Interviewer: What surface of the target does the binder cover?

Designer: A face of beta strands and neighbouring loops on a multi-ubiquitin domain-containing protein from Hyphomicrobiales. It has an exposed phenylalanine and proline, with several charged side chains nearby.

Interviewer: The target sequence is: MANPNADTVEIFVNTQPHHVSKGEISHADLVKIAYGVVGEEVRGYSVTYERGPNPDKPDDVLPFGGSIKVKKDMRFDVFPTGRS

The starting binder, an 83-residue minibinder, is: SDLARLKEAVIRLFVDGAENLKAFIAEEIRENRAFREDFPEPYRRSLDELERTSSDYYDLTLFGGRLMRALNEAMQAEAAAAQ

Here is the predicted structure of the unmutated complex.
Amino acid sequence: MANPNADTVEIFVNTQPHHVSKGEISHADLVKIAYGVVGEEVRGYSVTYERGPNPDKPDDVLPFGGSIKVKKDMRFDVFPTGRS
Amino acid sequence: SDLARLKEAVIRLFVDGAENLKAFIAEEIRENRAFREDFPEPYRRSLDELERTSSDYYDLTLFGGRLMRALNEAMQAEAAAAQ
């Protein structure tokens, strides 16, 4: 059996731990993880993060349609705002 | 429940476009007396930051993320204490 965690990292979404594939994670992915929402309603959610991969700006907004490279222990906050 | 009410108030703030941000939050604080000094330090600090935060949507979104995390952590701690 392959080690499934070799290609995953641990992040936090609304304080809950999640193991996600290395690489990029999208605004839509995070809304689905946090609220189970998909499709056009995703636009009504905002995403912010901390401990991001850019050392010059590790805390930022992840806009609708955007994605970001995951980094171990990134903290995402996902909340409804009616816009993204 | 008081934390859940505050969380809903913050959500309404963003949905309603933040025209009266400071007045709205002050009113919710008065109605939700339980979230004052008994809440974790990061939560209280976030409220102080709100009073100083500009009306720029980008800044309010960043603040919103920090505030929502503090509320989620407090709700987790409250739920754990009740078990």

How do they meet?

Designer: The binder's helix 1 lies against target F79, P80 and T81, while helix 5 stretches from target D60 and V61, across F79, to E50, D77 and T15. Every structure here is computed, and every effect reflects how a prediction rates the interface, with nothing measured. Edited residues are always the binder's, and the partners they touch are the target's. Each mutant is built on and compared with the current lead, initially the starting design.

Interviewer: Take Y58→R, L62→Y and R66→F. Y58 hydrogen-bonds to K57 and D60 and rests on V61, L62 contacts D60 and V61, and R66 grazes E50. Are these edits likely to harm binding?

Designer: Yes, likely very harmful. No reliable binding arrangement emerges. Arginine near K57 may be repelled, and tyrosine may be too large for leucine's place.

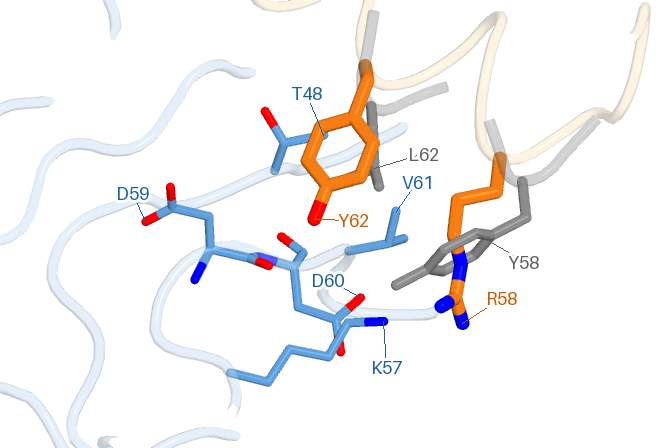
L62→Y and Y58→R near target K57, D60 and V61, with old side chains gray, new ones orange and target residues blue. The close-ups each come from a single predicted structure, whose polar contacts are dashed; the text follows the consensus of the predictions, so the two can differ.

Interviewer: Now Y57→E, L62→H and R69→D. Y57 leans on R83, L62 on D60 and V61. R69 forms salt bridges with E50 and D77 and hydrogen-bonds to R75's backbone. Do they make a better binder?

Designer: No, a much worse one in the prediction, with no dependable placement. Aspartate would face the acidic E50 and D77, so repulsion is a plausible contributor.

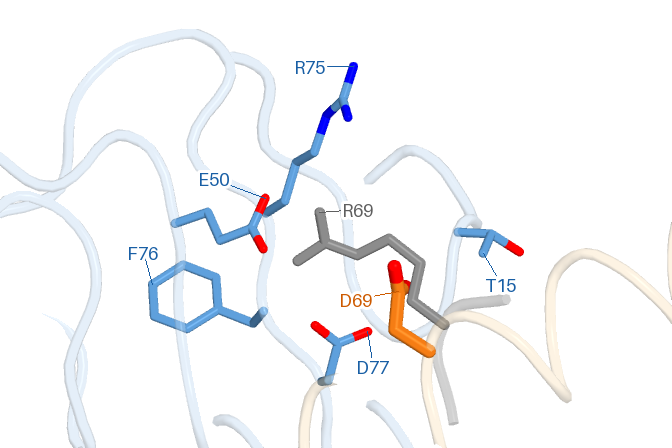
R69→D overlaid on the lead's pose, near target E50, R75 and D77.

Interviewer: Do Y58→F and G64→S reduce affinity? Y58 bonds to K57 and D60, and G64 just brushes F79.

Designer: Yes, predicted affinity falls sharply and the docking becomes uncertain. Phenylalanine lacks tyrosine's hydrogen-bonding hydroxyl, while serine adds a polar group near F79's ring. Either could matter.

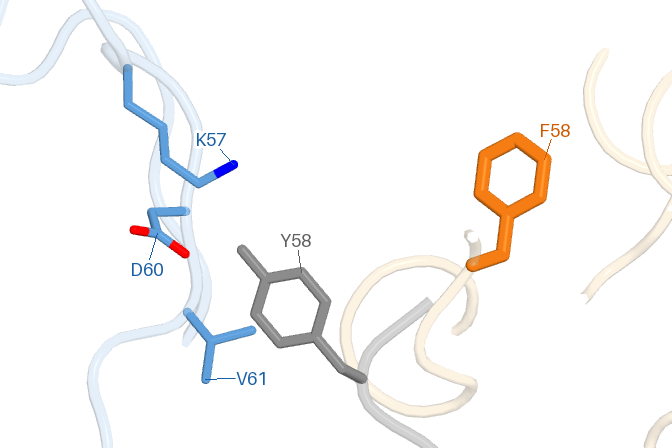
Y58→F overlaid on the lead's pose, near target K57, D60 and V61.

Interviewer: What about Y58→L, G64→P and E73→K? Y58 meets K57, D60 and V61, G64 skims F79, and E73 lies against T15. Are they likely harmful?

Designer: Yes, severely, and the model cannot settle on a complex. Proline lacks the backbone NH that a helix uses, so it may distort helix 5, although the other edits could contribute.

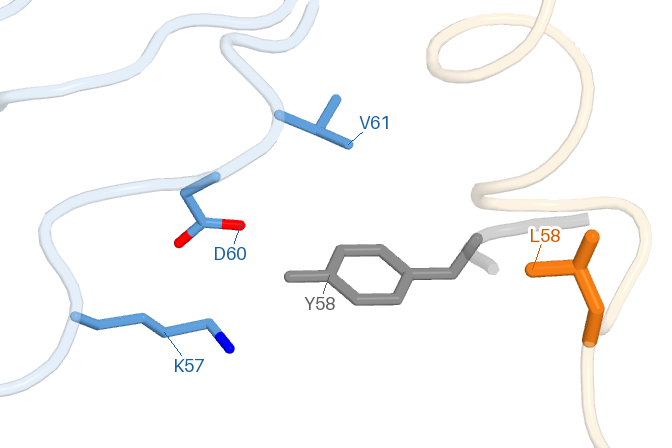
Y58→L overlaid on the lead's pose, beside target K57, D60 and V61.

Interviewer: Consider G64→M, R69→K and E73→D, where the old residues touch F79 lightly, the E50, R75 and D77 cluster, and T15, respectively. Is this a better binder?

Designer: No, it is predicted to be far worse, without a trustworthy pose. Two edits preserve charge but alter reach, and methionine may need more room than glycine leaves.

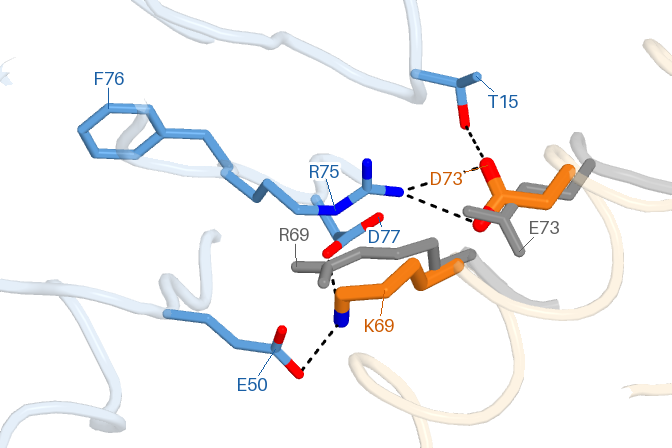
R69→K and E73→D near target T15, E50, R75 and D77.

Interviewer: F14 sits on F79 and T81, L62 on D60 and V61, and G64 at the edge of F79. Do F14→W, L62→Y and G64→W lower affinity?

Designer: Yes, computed affinity drops steeply, and no clear interface forms. Every edit adds bulk, which may hold the helices away from the strands.

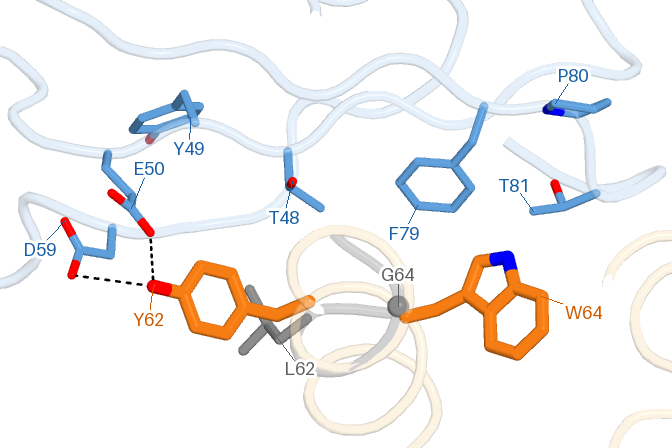
L62→Y and G64→W near target T48, D59 and F79.

Interviewer: Y58→K, M68→L and R69→M replace the partners of K57, D60 and V61, of F79, and of E50, R75 and D77. Should we expect harm?

Designer: Yes, a great deal, with the binder's position left unresolved. Lysine may repel K57, branched leucine may fit F79 less well, and methionine cannot form salt bridges. Their effects can't be separated.

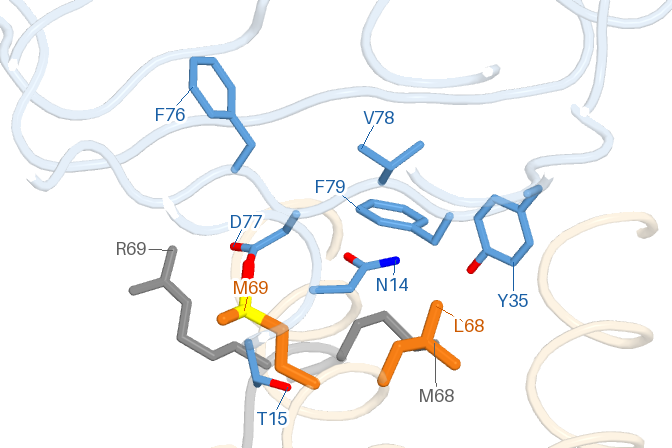
R69→M and M68→L near target T15, D77 and F79.

Interviewer: Do I11→Y and G65→R improve the binder? I11 rests on P80, and G65 only skims T48, D77 and F79.

Designer: No, the prediction is much poorer and offers no firm docking. Glycine may let the helix lie close to the strands, leaving little room for arginine. Tyrosine could also crowd P80.

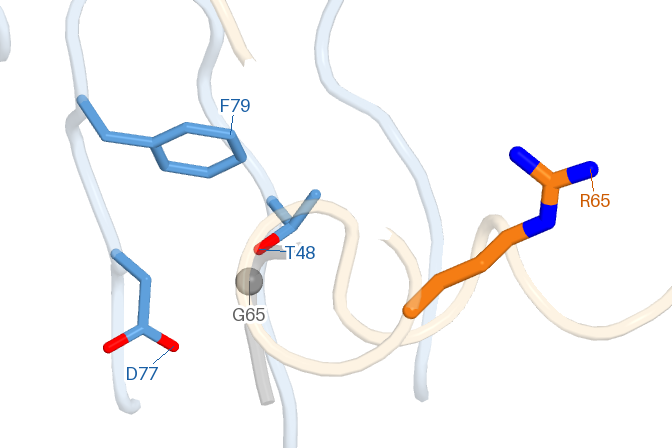
G65→R overlaid on the lead's pose, near target T48, D77 and F79.

Interviewer: Next are G17→M, in a loop grazing R83, and R69→Q, which replaces the partner of E50, R75 and D77. Does affinity decline?

Designer: Yes, modelled affinity declines greatly, with no convincing complex. Glutamine gives up the salt bridges, and the loop may need glycine's flexibility, but the cause stays open.

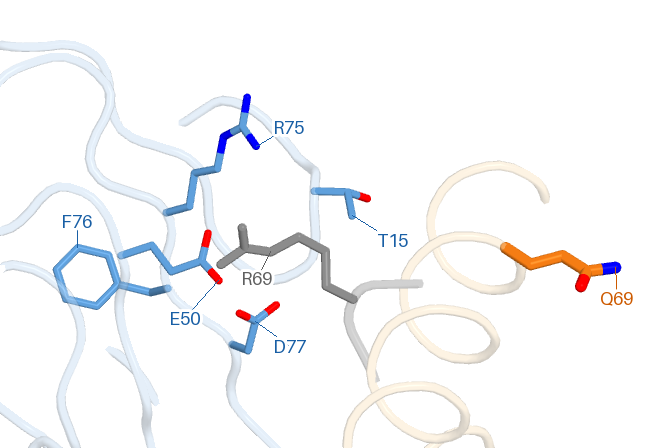
R69→Q overlaid on the lead's pose, near target E50, R75 and D77.

Interviewer: Then S55→D and R69→T. S55 is in a loop with no stable target contact, and R69 pairs with E50 and D77, close to R75. Likely harmful?

Designer: No, likely very beneficial, and this mutant becomes the current lead. T69 hydrogen-bonds to D77, while D55 still has no lasting partner. Binder V15 gains contact with target P80, binder L62 with target T48, and binder N72 with target T15, while binder T61 leaves target V61. So R69's salt bridges are dispensable here. The binder may seat better, and aspartate might stabilize the start of helix 5, but neither edit alone can be credited.

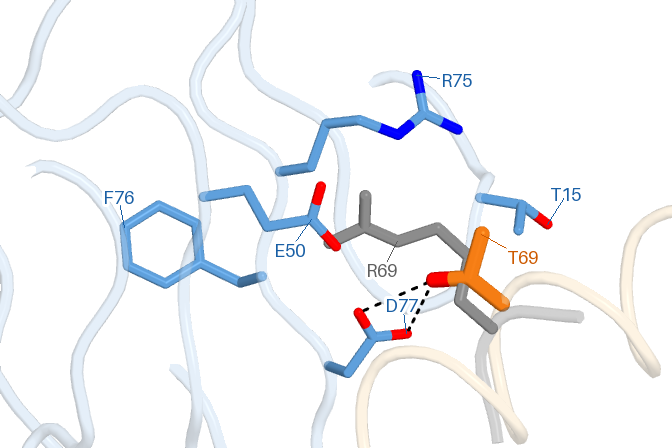
R69→T near target E50, R75 and D77.

Interviewer: On that lead, L62 contacts T48, D60 and V61, and M68 contacts F79. Do L62→F and M68→Y give a better binder?

Designer: No, a far worse one is predicted, and its placement is unreliable. Rigid rings may not fit where the aliphatic side chains do.

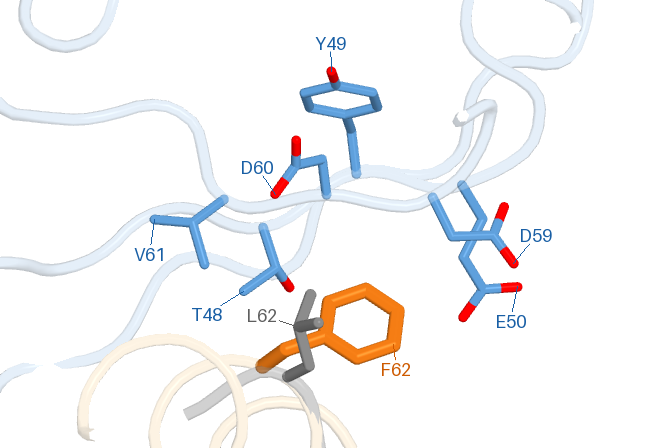
L62→F near target T48, D60 and V61.

Interviewer: Take F24→V, T61→I and T69→R. F24, in helix 2, has no regular target contact. T61 brushes S46, T48, V61 and F79, and T69 hydrogen-bonds to D77. Do they reduce affinity?

Designer: No, predicted affinity increases, so this is now the current lead, with D55 retained. I61 packs against S46 and T81, R69 regains its salt bridges with E50 and D77, and V24 stays off the interface. Binder R66 and E73 lose salt bridges to target D59 and R75, and binder N72 leaves target T15. Isoleucine's larger nonpolar surface may fill a gap, though the gain belongs to the edits jointly.

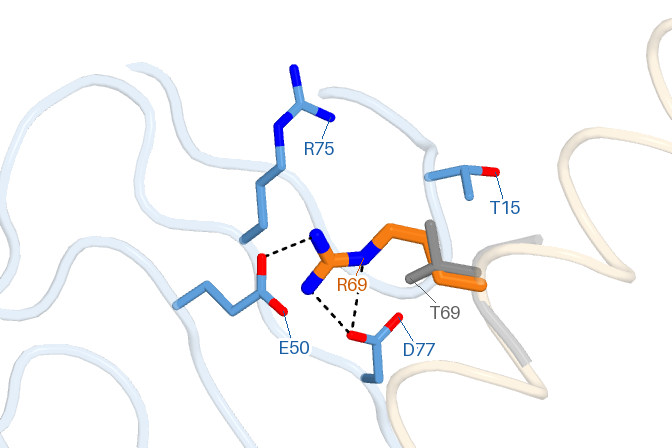
T69→R near target E50, R75 and D77.

Interviewer: Are F14→S, N72→P and Q76→M likely to hurt? F14 covers F79 and T81, N72 grazes N14 and T15, and Q76 hydrogen-bonds to T15.

Designer: Yes, likely badly, with no well-defined complex. Serine removes a large nonpolar surface, proline may kink the helix, and methionine is a poor hydrogen-bonding partner.

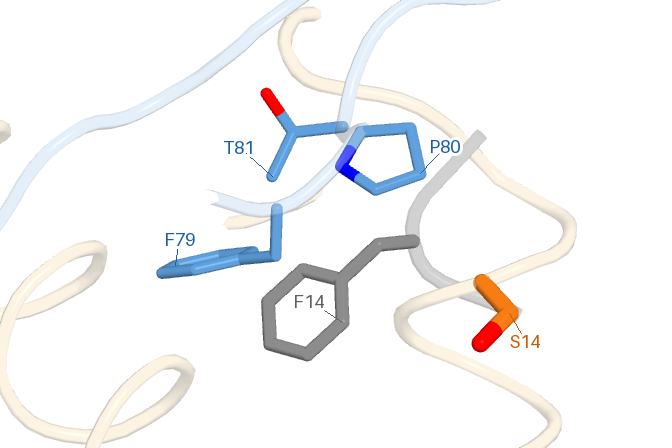
F14→S near target F79, P80 and T81.

Interviewer: G65 lightly meets T48, D77 and F79, and R69 bridges to E50 and D77. Do G65→F and R69→K make it better?

Designer: No, much worse by prediction, and the pose is uncertain. Lysine keeps the charge, so crowding by phenylalanine is a reasonable suspect, but the earlier mutant with K69 also fares poorly.

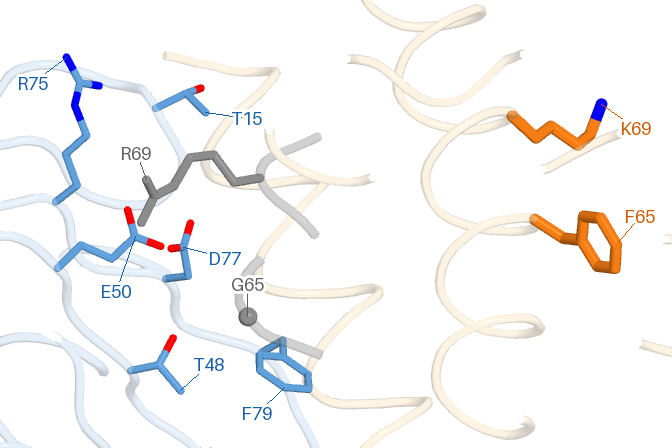
R69→K and G65→F overlaid on the lead's pose, near target T48, E50, D77 and F79.

Interviewer: How about F14→Y, V15→M and G65→T? F14 contacts F79 and T81, V15 contacts P80 and T81, and G65 skims T48, D77 and F79. Is affinity reduced?

Designer: Yes, predicted affinity is greatly reduced, although the binder still docks. Y14 and M15 keep the same partners. T65 presses on T48, D77 and F79 and hydrogen-bonds to T48, while binder R69 loses its packing against target E50. These contacts don't readily explain so large a loss. Perhaps threonine props the helix up.

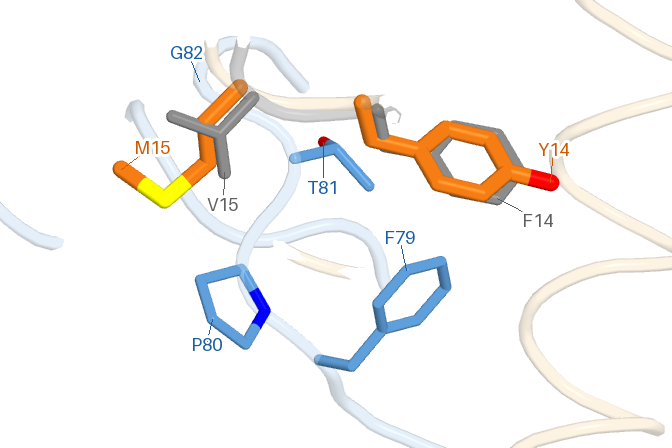
V15→M and F14→Y near target F79, P80 and T81.

Interviewer: Would L62→H and R69→N be harmful? L62 lies on T48, D60 and V61, and R69 on E50, R75 and D77.

Designer: Yes, probably very harmful, and no credible pose appears. Histidine puts a polar ring where leucine packs, and asparagine is short and uncharged. Since threonine works at 69 in an earlier lead, lost charge alone is an incomplete explanation.

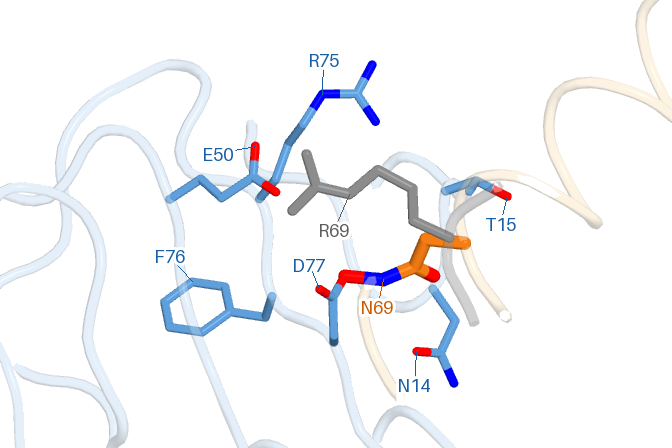
R69→N near target E50, R75 and D77.

Interviewer: Do Y58→G and I61→L make a better binder? Y58 bonds to K57 and D60 and contacts V61, and I61 rests on S46 and T81.

Designer: No, a worse one is predicted, though it still docks. G58 merely grazes V61, and L61 shifts onto V61. Binder L62 trades target V61 for D59, and binder R66 gains salt bridges to target E50 and D59. Binder V15 and R69 lose packing on target P80 and E50, respectively. The new bridges apparently don't compensate, yet docking evidently can survive without the tyrosine.

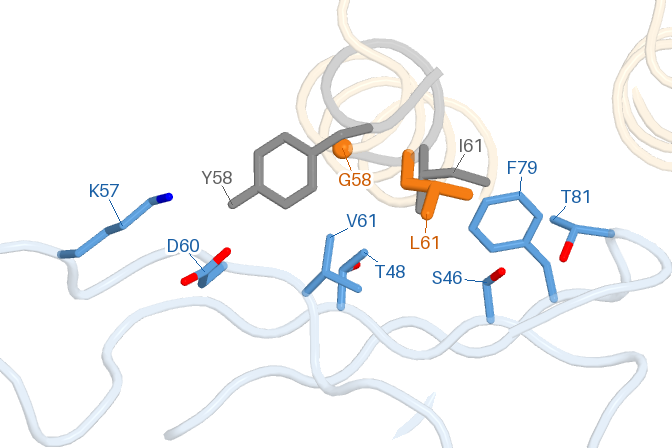
I61→L and Y58→G near target S46, K57, D60, V61 and T81.

Interviewer: Now G65→V, R66→H and R69→Q. G65 brushes T48, D77 and F79, R66 brushes E50, and R69 pairs with E50 and D77. Do they lower affinity?

Designer: Yes, expected affinity falls a long way, with no secure placement. Branched valine may crowd the strands, while the other edits remove positive charge near E50.

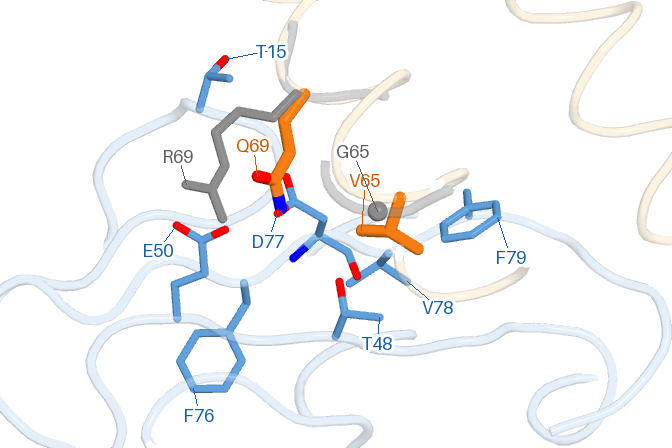
R69→Q and G65→V overlaid on the lead's pose, near target T48, E50, D77 and F79.

Interviewer: Which design comes out best overall?

Designer: The one carrying F24→V, S55→D and T61→I, with R69 restored. It is predicted to be far better than the start, with a confidently modelled interface. Its sequence is: SDLARLKEAVIRLFVDGAENLKAVIAEEIRENRAFREDFPEPYRRSLDELERTSDDYYDLILFGGRLMRALNEAMQAEAAAAQ

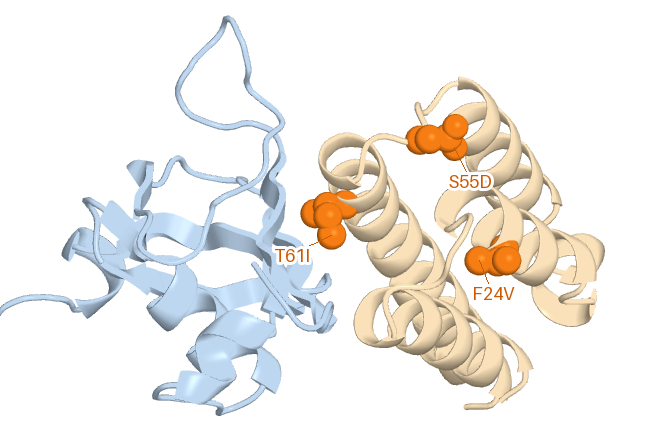
The final complex, with the target pale blue, the binder pale orange and side chains that differ from the start as orange spheres.

Interviewer: So what does this target want from a binder?

Designer: The predictions favor nonpolar cover for target F79, P80 and T81, supplied by binder I11, F14, V15 and M68. They favor isoleucine at binder 61, against target S46 and T81, and leucine at 62, against target T48, D60 and V61. Around that core, binder Y58 hydrogen-bonds to target K57 and D60, binder Y57 rests on target R83, and binder Q76 bonds to target T15. Binder 69 suits arginine, pairing with target E50 and D77, or threonine, bonding to D77.

They also favor keeping glycine at binder 64 and 65, and avoiding rings at 62, an acid at 69 and proline within helix 5. Every mutant combines edits, so these preferences are inferences, but they point to a close fit without added bulk over the target's strands.